Researcher: What kind of surface does this binder cover?

Modeller: A mostly helical one, with hydrophobic side chains lying among charged ones and a few loop residues. It belongs to the flagellar protein FlaF from Aquisalinus. All the structures and outcomes we discuss are computed predictions, and none has been measured.

Researcher: Here is the target sequence: MYNSGLAAKAYATSNRETASGKQIELKVFSSITARIAAADTDTVGGFAELAEAMHENVRLWNIIAVDVVDSDNQLSQDLRGMLLQLADFTSRHTMKVLRGEASRDVLVDINKAMIGGLSGIVPDAEEAA

And here is the starting design, an 88-residue minibinder: ESVIARFLRGDEELDDEDLEEILAYLAETDPDNPTVRKLYRKFVRDDVEIDVSDLRELFRYFDENDIDPVEALEILEAVLRKARRRRR

The two are predicted to dock like this:
């Protein structure tokens, strides 16, 4: 029952958003994930950067939670349930990380699954003249 | 409108006055909590340096009191923003 990354990837590849919208999502997830991974928690400045990035991550997953309760999307009930649990997990785990009681790595891994799914849908732009 | 577009537009930023009000509310609601008293004194009354251990203790306070994680993060960001400005 530990397929958080699979649920994230399924959401990323689902027919819930346009290709251009998913390109924006890819940029946002990539930026947030890199900031979470790189932050130096041994300094106040690095802790601040982690907290800001994790706040943005929680808000992003809350937006996903709102989206999956929307009756207009075509996600299965099982996928909706897993994504709601994942958004809740993200919020709770973020608090543990900021308390110094858990590692940020699982949040990075979840977001990488989303990035992988989004990258598969949004190929590189053609080399334009 | 896309989900991400709403995210990029919707920011409810806490300023220093909002933070003072929140910390005063917490100090009034749980006046014997040493973390709340310590941070209120450091942030509002004194120019005392806040370190990472203070911030982690604040998050333990938020968790112990079932404060919403998004609200807790907003409060933390306001505290850190003020701390950065005082060091600059």
């Amino acid at each position: 029952m530990y397929n958080s990354g699979l649920a994230a990837k399924a959401y990323a590849t689902s027919n819930r958003e346009t290709a251009s919208g998913k390109q924006i999502e890819l940029k946002v997830f990539s930026s947030i994930t890199a900031r979470i991974a790189a932050a130096d928690t041994d300094t106040v400045g690095g802790f601040a950067e982690l907290a800001e990035a994790m706040h943005e991550n929680v808000r992003l997953w809350n937006i996903i939670a709102v989206d999956v309760v929307d009756s207009d999307n075509q996600l299965s009930q099982d996928l909706r349930g897993m994504l709601l649990q994942l958004a809740d997990f993200t919020s709770r785990h973020t608090m543990k990380v900021l308390r110094g009681e858990a590692s940020r790595d699982v949040l990075v891994d979840i977001n990488k699954a989303m990035i992988g799914g989004l990258s598969g849908i949004v190929p590189d732009a053609e080399e334009a003249a | 409108e896309s989900v991400i577009a709403r995210f990029l537009r919707g920011d409810e930023e806490l300023d220093d006055e909002d933070l003072e009000e929140i910390l005063a509310y917490l100090a009034e609601t749980d006046p014997d909590n040493p973390t709340v008293r310590k941070l209120y004194r450091k942030f509002v009354r004194d120019d005392v340096e806040i370190d990472v251990s203070d911030l982690r203790e604040l998050f333990r306070y938020f968790d112990e009191n079932d404060i919403d994680p998004v609200e807790a993060l907003e409060i933390l960001e306001a505290v850190l923003r003020k701390a950065r400005r005082r060091r600059r």

Each mutant is compared with the incumbent, the best design so far. What does L80F do in the binder's fifth helix?

Modeller: L80F is predicted to diminish binding. It replaces leucine with a bulkier aromatic ring, but neither the starting design nor this mutant has a reliable placement on the target, so no contact explains the loss.

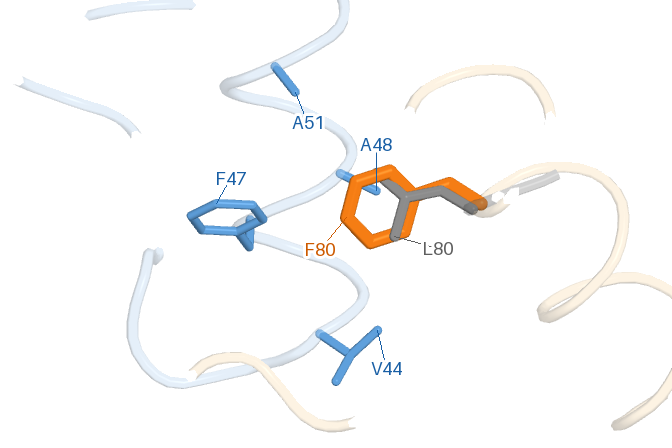
L80F near target V44, F47, A48 and A51, with the old side chain gray, the new one orange and target residues blue. Each close-up shows one of several predicted models, with close polar atoms joined by dashes; the discussion ignores those that don't recur across predictions.

Researcher: And V70A, in the same helix?

Modeller: That mutation is expected to reduce affinity too. Alanine offers less hydrophobic surface than valine, though with the complex still uncertain I can't say whether that is the cause.

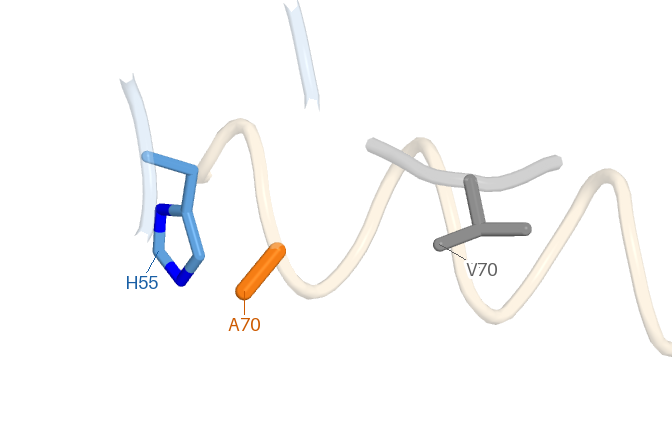
V70A near target H55, with the old binder laid onto the new pose.

Researcher: What about F7Y, in the first helix?

Modeller: Predicted binding stays about the same. Tyrosine keeps the ring and adds a hydroxyl, and the binder still has no dependable position. The starting design remains the incumbent.

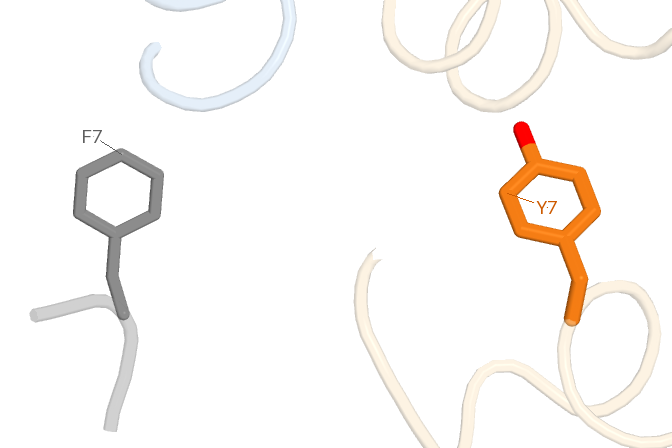
F7Y, with the old binder laid onto the new pose and no target residue close enough to draw.

Researcher: How does R56N fare in the fourth helix?

Modeller: It is expected to leave affinity essentially unchanged. A long, positive side chain becomes a short, neutral amide without settling how the proteins meet, and the mutation is not kept.

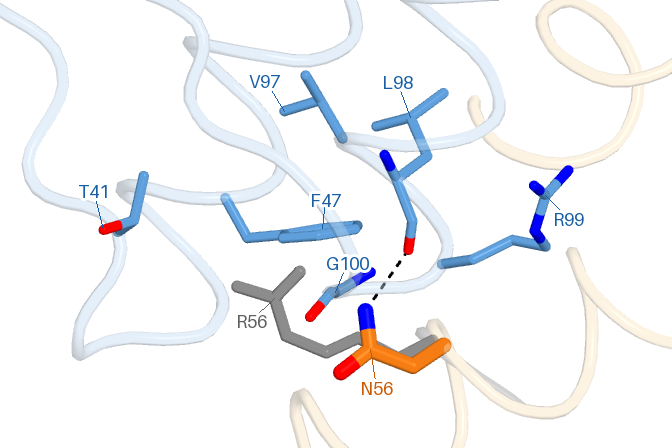
R56N near target F47, L98, R99 and G100.

Researcher: And V52A, a turn earlier?

Modeller: V52A is predicted to diminish binding. Losing two methyl groups could cost hydrophobic contact, but there is no trustworthy interface to check that against.

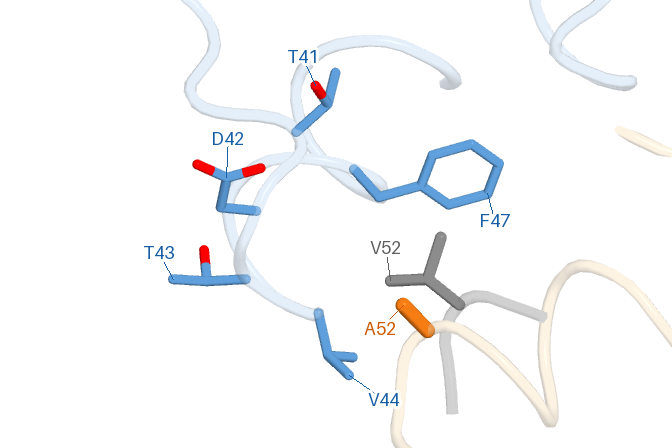
V52A near target T43, V44 and F47.

Researcher: What happens with F59Y and L80W together?

Modeller: The pair is expected to reduce affinity, and the docking stays unresolved. One mutation adds a hydroxyl in the fourth helix, the other a large ring in the fifth. Since L80F also lost ground, position 80 may dislike aromatic bulk, but this mutant cannot separate the two effects.

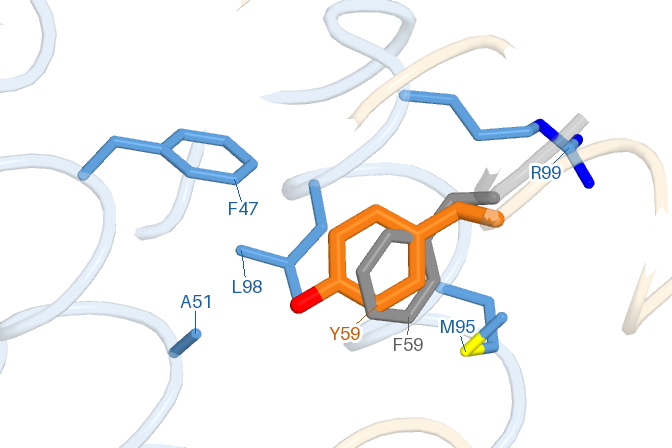
F59Y near target F47, M95, L98 and R99.

Researcher: What does A72G do in the fifth helix?

Modeller: It is predicted to diminish binding. Glycine tends to destabilize helices, which is a plausible reason, although no reliable contacts are available to explain the result.

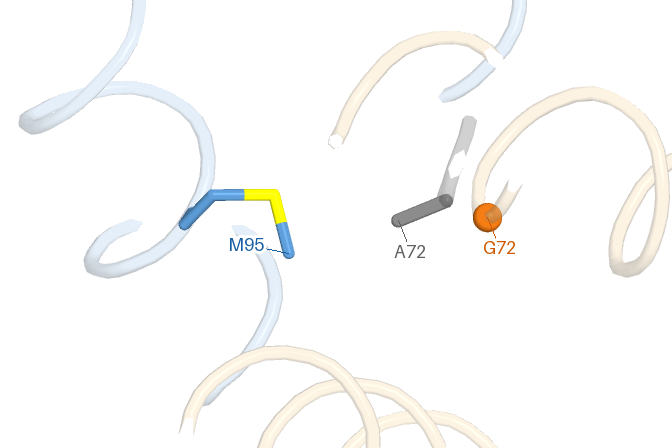
A72G near target M95.

Researcher: Back at position 56, what about R56S?

Modeller: Serine there is expected to reduce affinity. Asparagine removed the same charge without a penalty, so charge alone is an unlikely explanation. The binder's placement is too uncertain to say more.

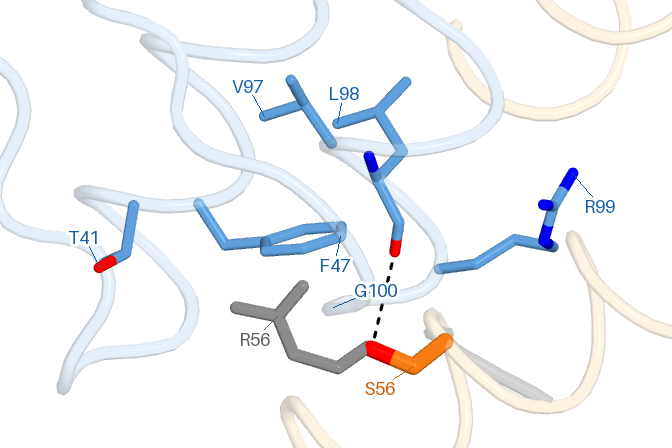
R56S near target F47, L98, R99 and G100.

Researcher: And E77A, in the fifth helix?

Modeller: Little change in binding is predicted. Exchanging the negative glutamate for a small methyl group leaves the complex ill-defined, and the incumbent stays.

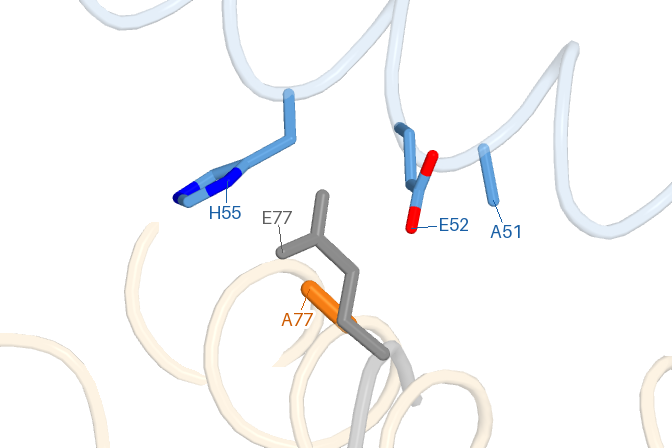
E77A near target A51, E52 and H55.

Researcher: How about R60I, in the fourth helix?

Modeller: R60I is predicted to diminish binding. It puts a branched hydrophobic group in place of a flexible, charged one. Again, neither version docks convincingly enough to show why that matters.

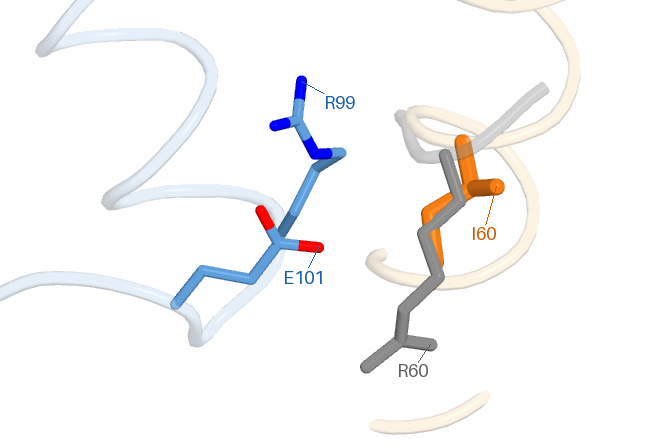
R60I near target R99 and E101.

Researcher: What does E77V do?

Modeller: E77V is predicted to boost binding greatly, and this mutant becomes the incumbent. The binder now has a well-defined position, with V77 resting against target E52 and H55. Removing a negative charge beside E52 may help, but alanine did that too, to no benefit. My inference is that valine also supplies enough nonpolar surface to fit against those side chains.

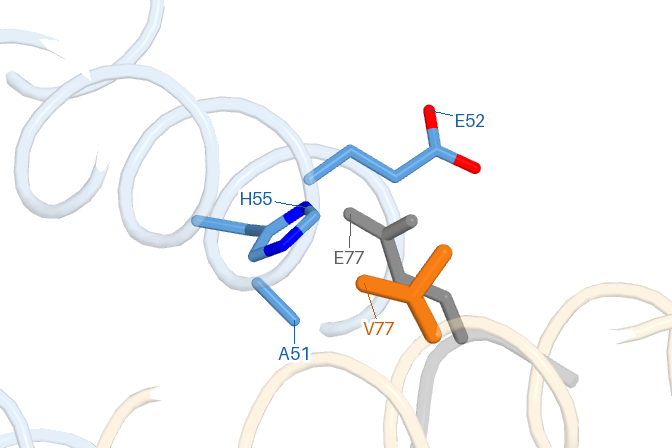
E77V near target A51, E52 and H55.

Researcher: On that background, what about R56Q with V70E?

Modeller: Together they are expected to enhance affinity, and both are carried forward. Binder V70 only grazed target H55, V58 and N62, whereas E70 lies against target R59 and hydrogen-bonds to N62. A longer, acidic side chain plausibly suits that polar, positively charged spot.

Binder R56 touched target F47, R99 and G100 and hydrogen-bonded to the backbone of V97 and L98. Q56 keeps only the contacts with F47 and R99, and binder L76 also loses touch with F47. The new contacts make V70E the tempting explanation, but neither mutation is tested alone.

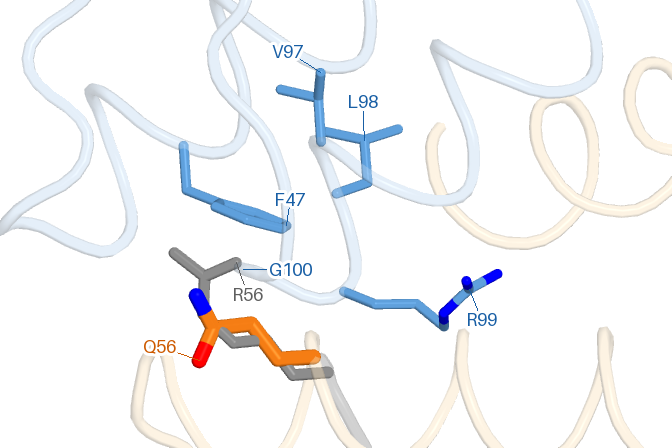
R56Q near target F47, V97, L98, R99 and G100.

Researcher: And F7N combined with Q56R?

Modeller: That combination is predicted to diminish binding sharply, and the binder loses its defined position. In the incumbent, binder F7 nestles among target V28, L60, I63, E56 and R59, and its backbone hydrogen-bonds to R59. A small, polar asparagine would fill that largely hydrophobic site poorly. Q56R restores an arginine that was compatible with a well-defined complex earlier, so I suspect F7N, though the two are not separated.

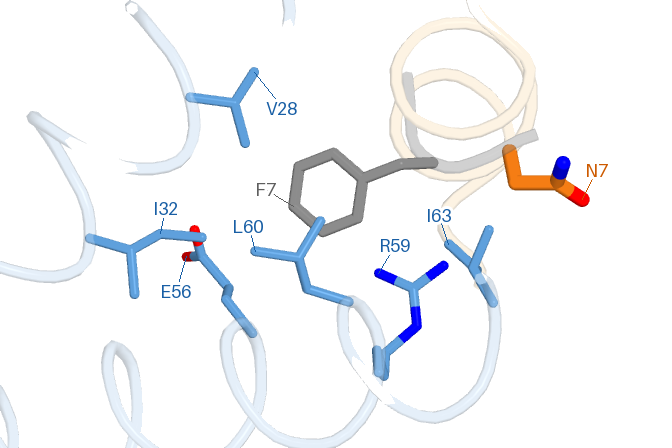
F7N near target V28, E56, R59, L60 and I63.

Researcher: What about L73V, in the fifth helix?

Modeller: A large reduction in affinity is expected. Binder L73 reaches target M54, H55, V58 and T94, while the shorter valine reaches only H55. Binder Q56 picks up target G100, but the first helix loses contacts: binder V3 leaves target I64 and D67, and binder R6 leaves I63. In this design, the leucine's reach seems to help seat the binder as a whole.

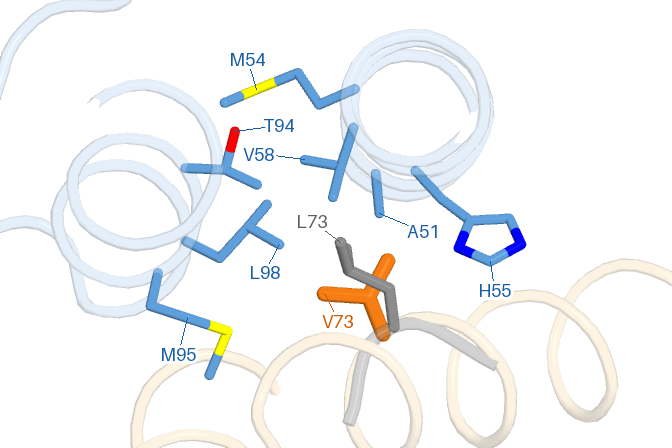
L73V near target M54, H55, V58 and T94.

Researcher: What does D11Y do, in the loop after the binder's first helix?

Modeller: D11Y is predicted to boost binding, giving a new incumbent. The aspartate only brushed target R59. The tyrosine lies against both H55 and R59, and the backbone of binder G10 gains a hydrogen bond to R59. Although an acid might seem the natural partner for arginine, a broad ring probably does more here by covering the two side chains.

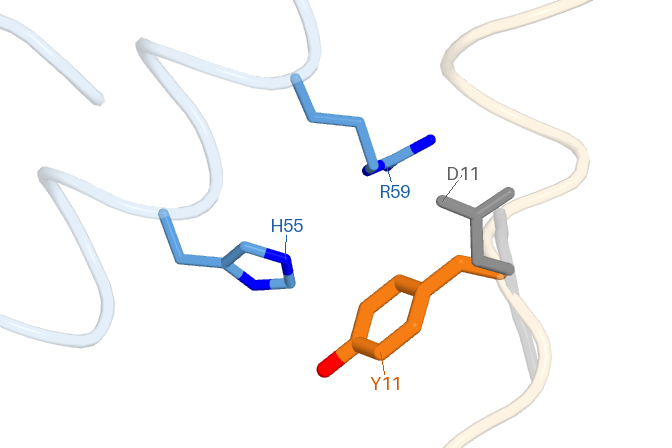
D11Y near target H55 and R59.

Researcher: And F59L, in the fourth helix?

Modeller: It is expected to enhance affinity, so it is kept. Binder F59 touched target M95 and L98, and leucine touches L98 and R99 instead. Nearby, binder Q56 gains a hydrogen bond to the L98 backbone, L73 reaches target M95, and L76 regains target F47. In exchange, binder V52 loses target T43, Q56 loses F47 and A72 loses M95. The smaller side chain may let the two helices settle more favorably, though the contacts show a trade.

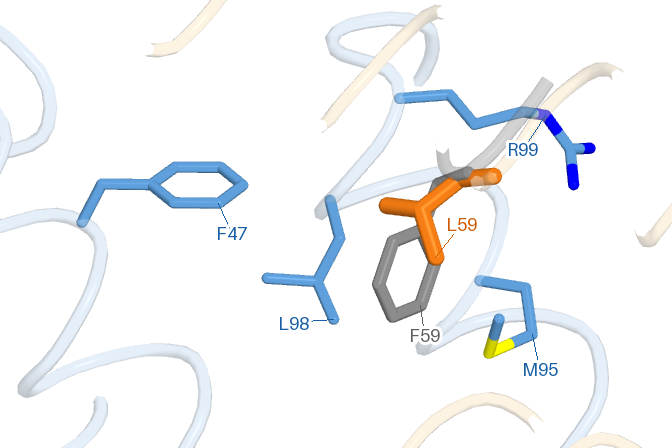
F59L near target F47, M95, L98 and R99.

Researcher: What does L73V do on this incumbent?

Modeller: This time, affinity is expected to stay about level, and the leucine is retained. L73 contacts target H55, V58, T94 and M95, while valine contacts H55 and L98. Binder A72 gains target M95, E74 gains H55 and R84 gains A48, while D63 loses R99 and L76 loses A51. Those gains may offset the shorter reach. The same mutation was very costly before D11Y and F59L, so its effect evidently depends on the rest of the design.

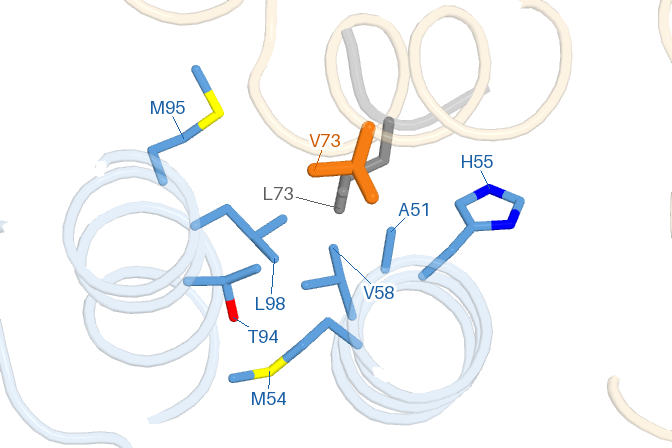
L73V on the later incumbent, near target H55, V58, T94, M95 and L98.

Researcher: Which design comes out best overall?

Modeller: The one carrying D11Y, R56Q, F59L, V70E and E77V. It has a confidently modelled interface and is predicted to bind far better than the starting design. Its sequence is: ESVIARFLRGYEELDDEDLEEILAYLAETDPDNPTVRKLYRKFVRDDVEIDVSDLQELLRYFDENDIDPEEALEILVAVLRKARRRRR

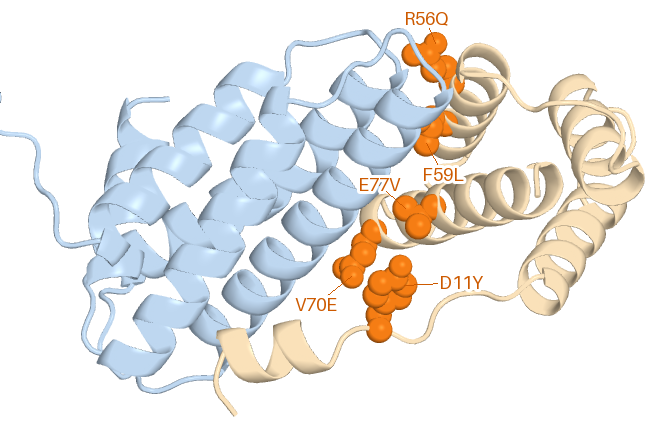
The final complex, with the target pale blue, the binder pale orange and side chains that differ from the start shown as orange spheres.

Researcher: So what does this target want from a binder?

Modeller: The predictions favor hydrophobic contact from three helices, with polar partners alongside. In the first helix, they favor an aromatic ring at 7 against target V28, L60 and I63, flanked by binder V3 and I4. In the next loop, they favor tyrosine at 11 over target H55 and R59.

In the fifth helix, they favor valine at 77 beside target E52 and H55, where alanine falls short, and leucine at 73 as the safer choice across backgrounds. Binder L76 and L80 cover target F47, A48 and A51. In the fourth helix, leucine is preferred to phenylalanine at 59, next to target L98 and R99, while V52 and L55 also meet F47.

Among the polar contacts, binder E70 hydrogen-bonds to target N62 and Q56 to the L98 backbone, though these two are favored only as a pair. Binder D63 and R81 form modelled salt bridges with target R99 and E52 respectively, neither tested by mutation.

The predictions argue against glutamate at 77 and, less directly, a small polar residue at 7. They also disfavor aromatic bulk at 80, alanine at 52 or 70, serine at 56, isoleucine at 60 and glycine at 72, although those warnings come from designs whose placement on the target is uncertain.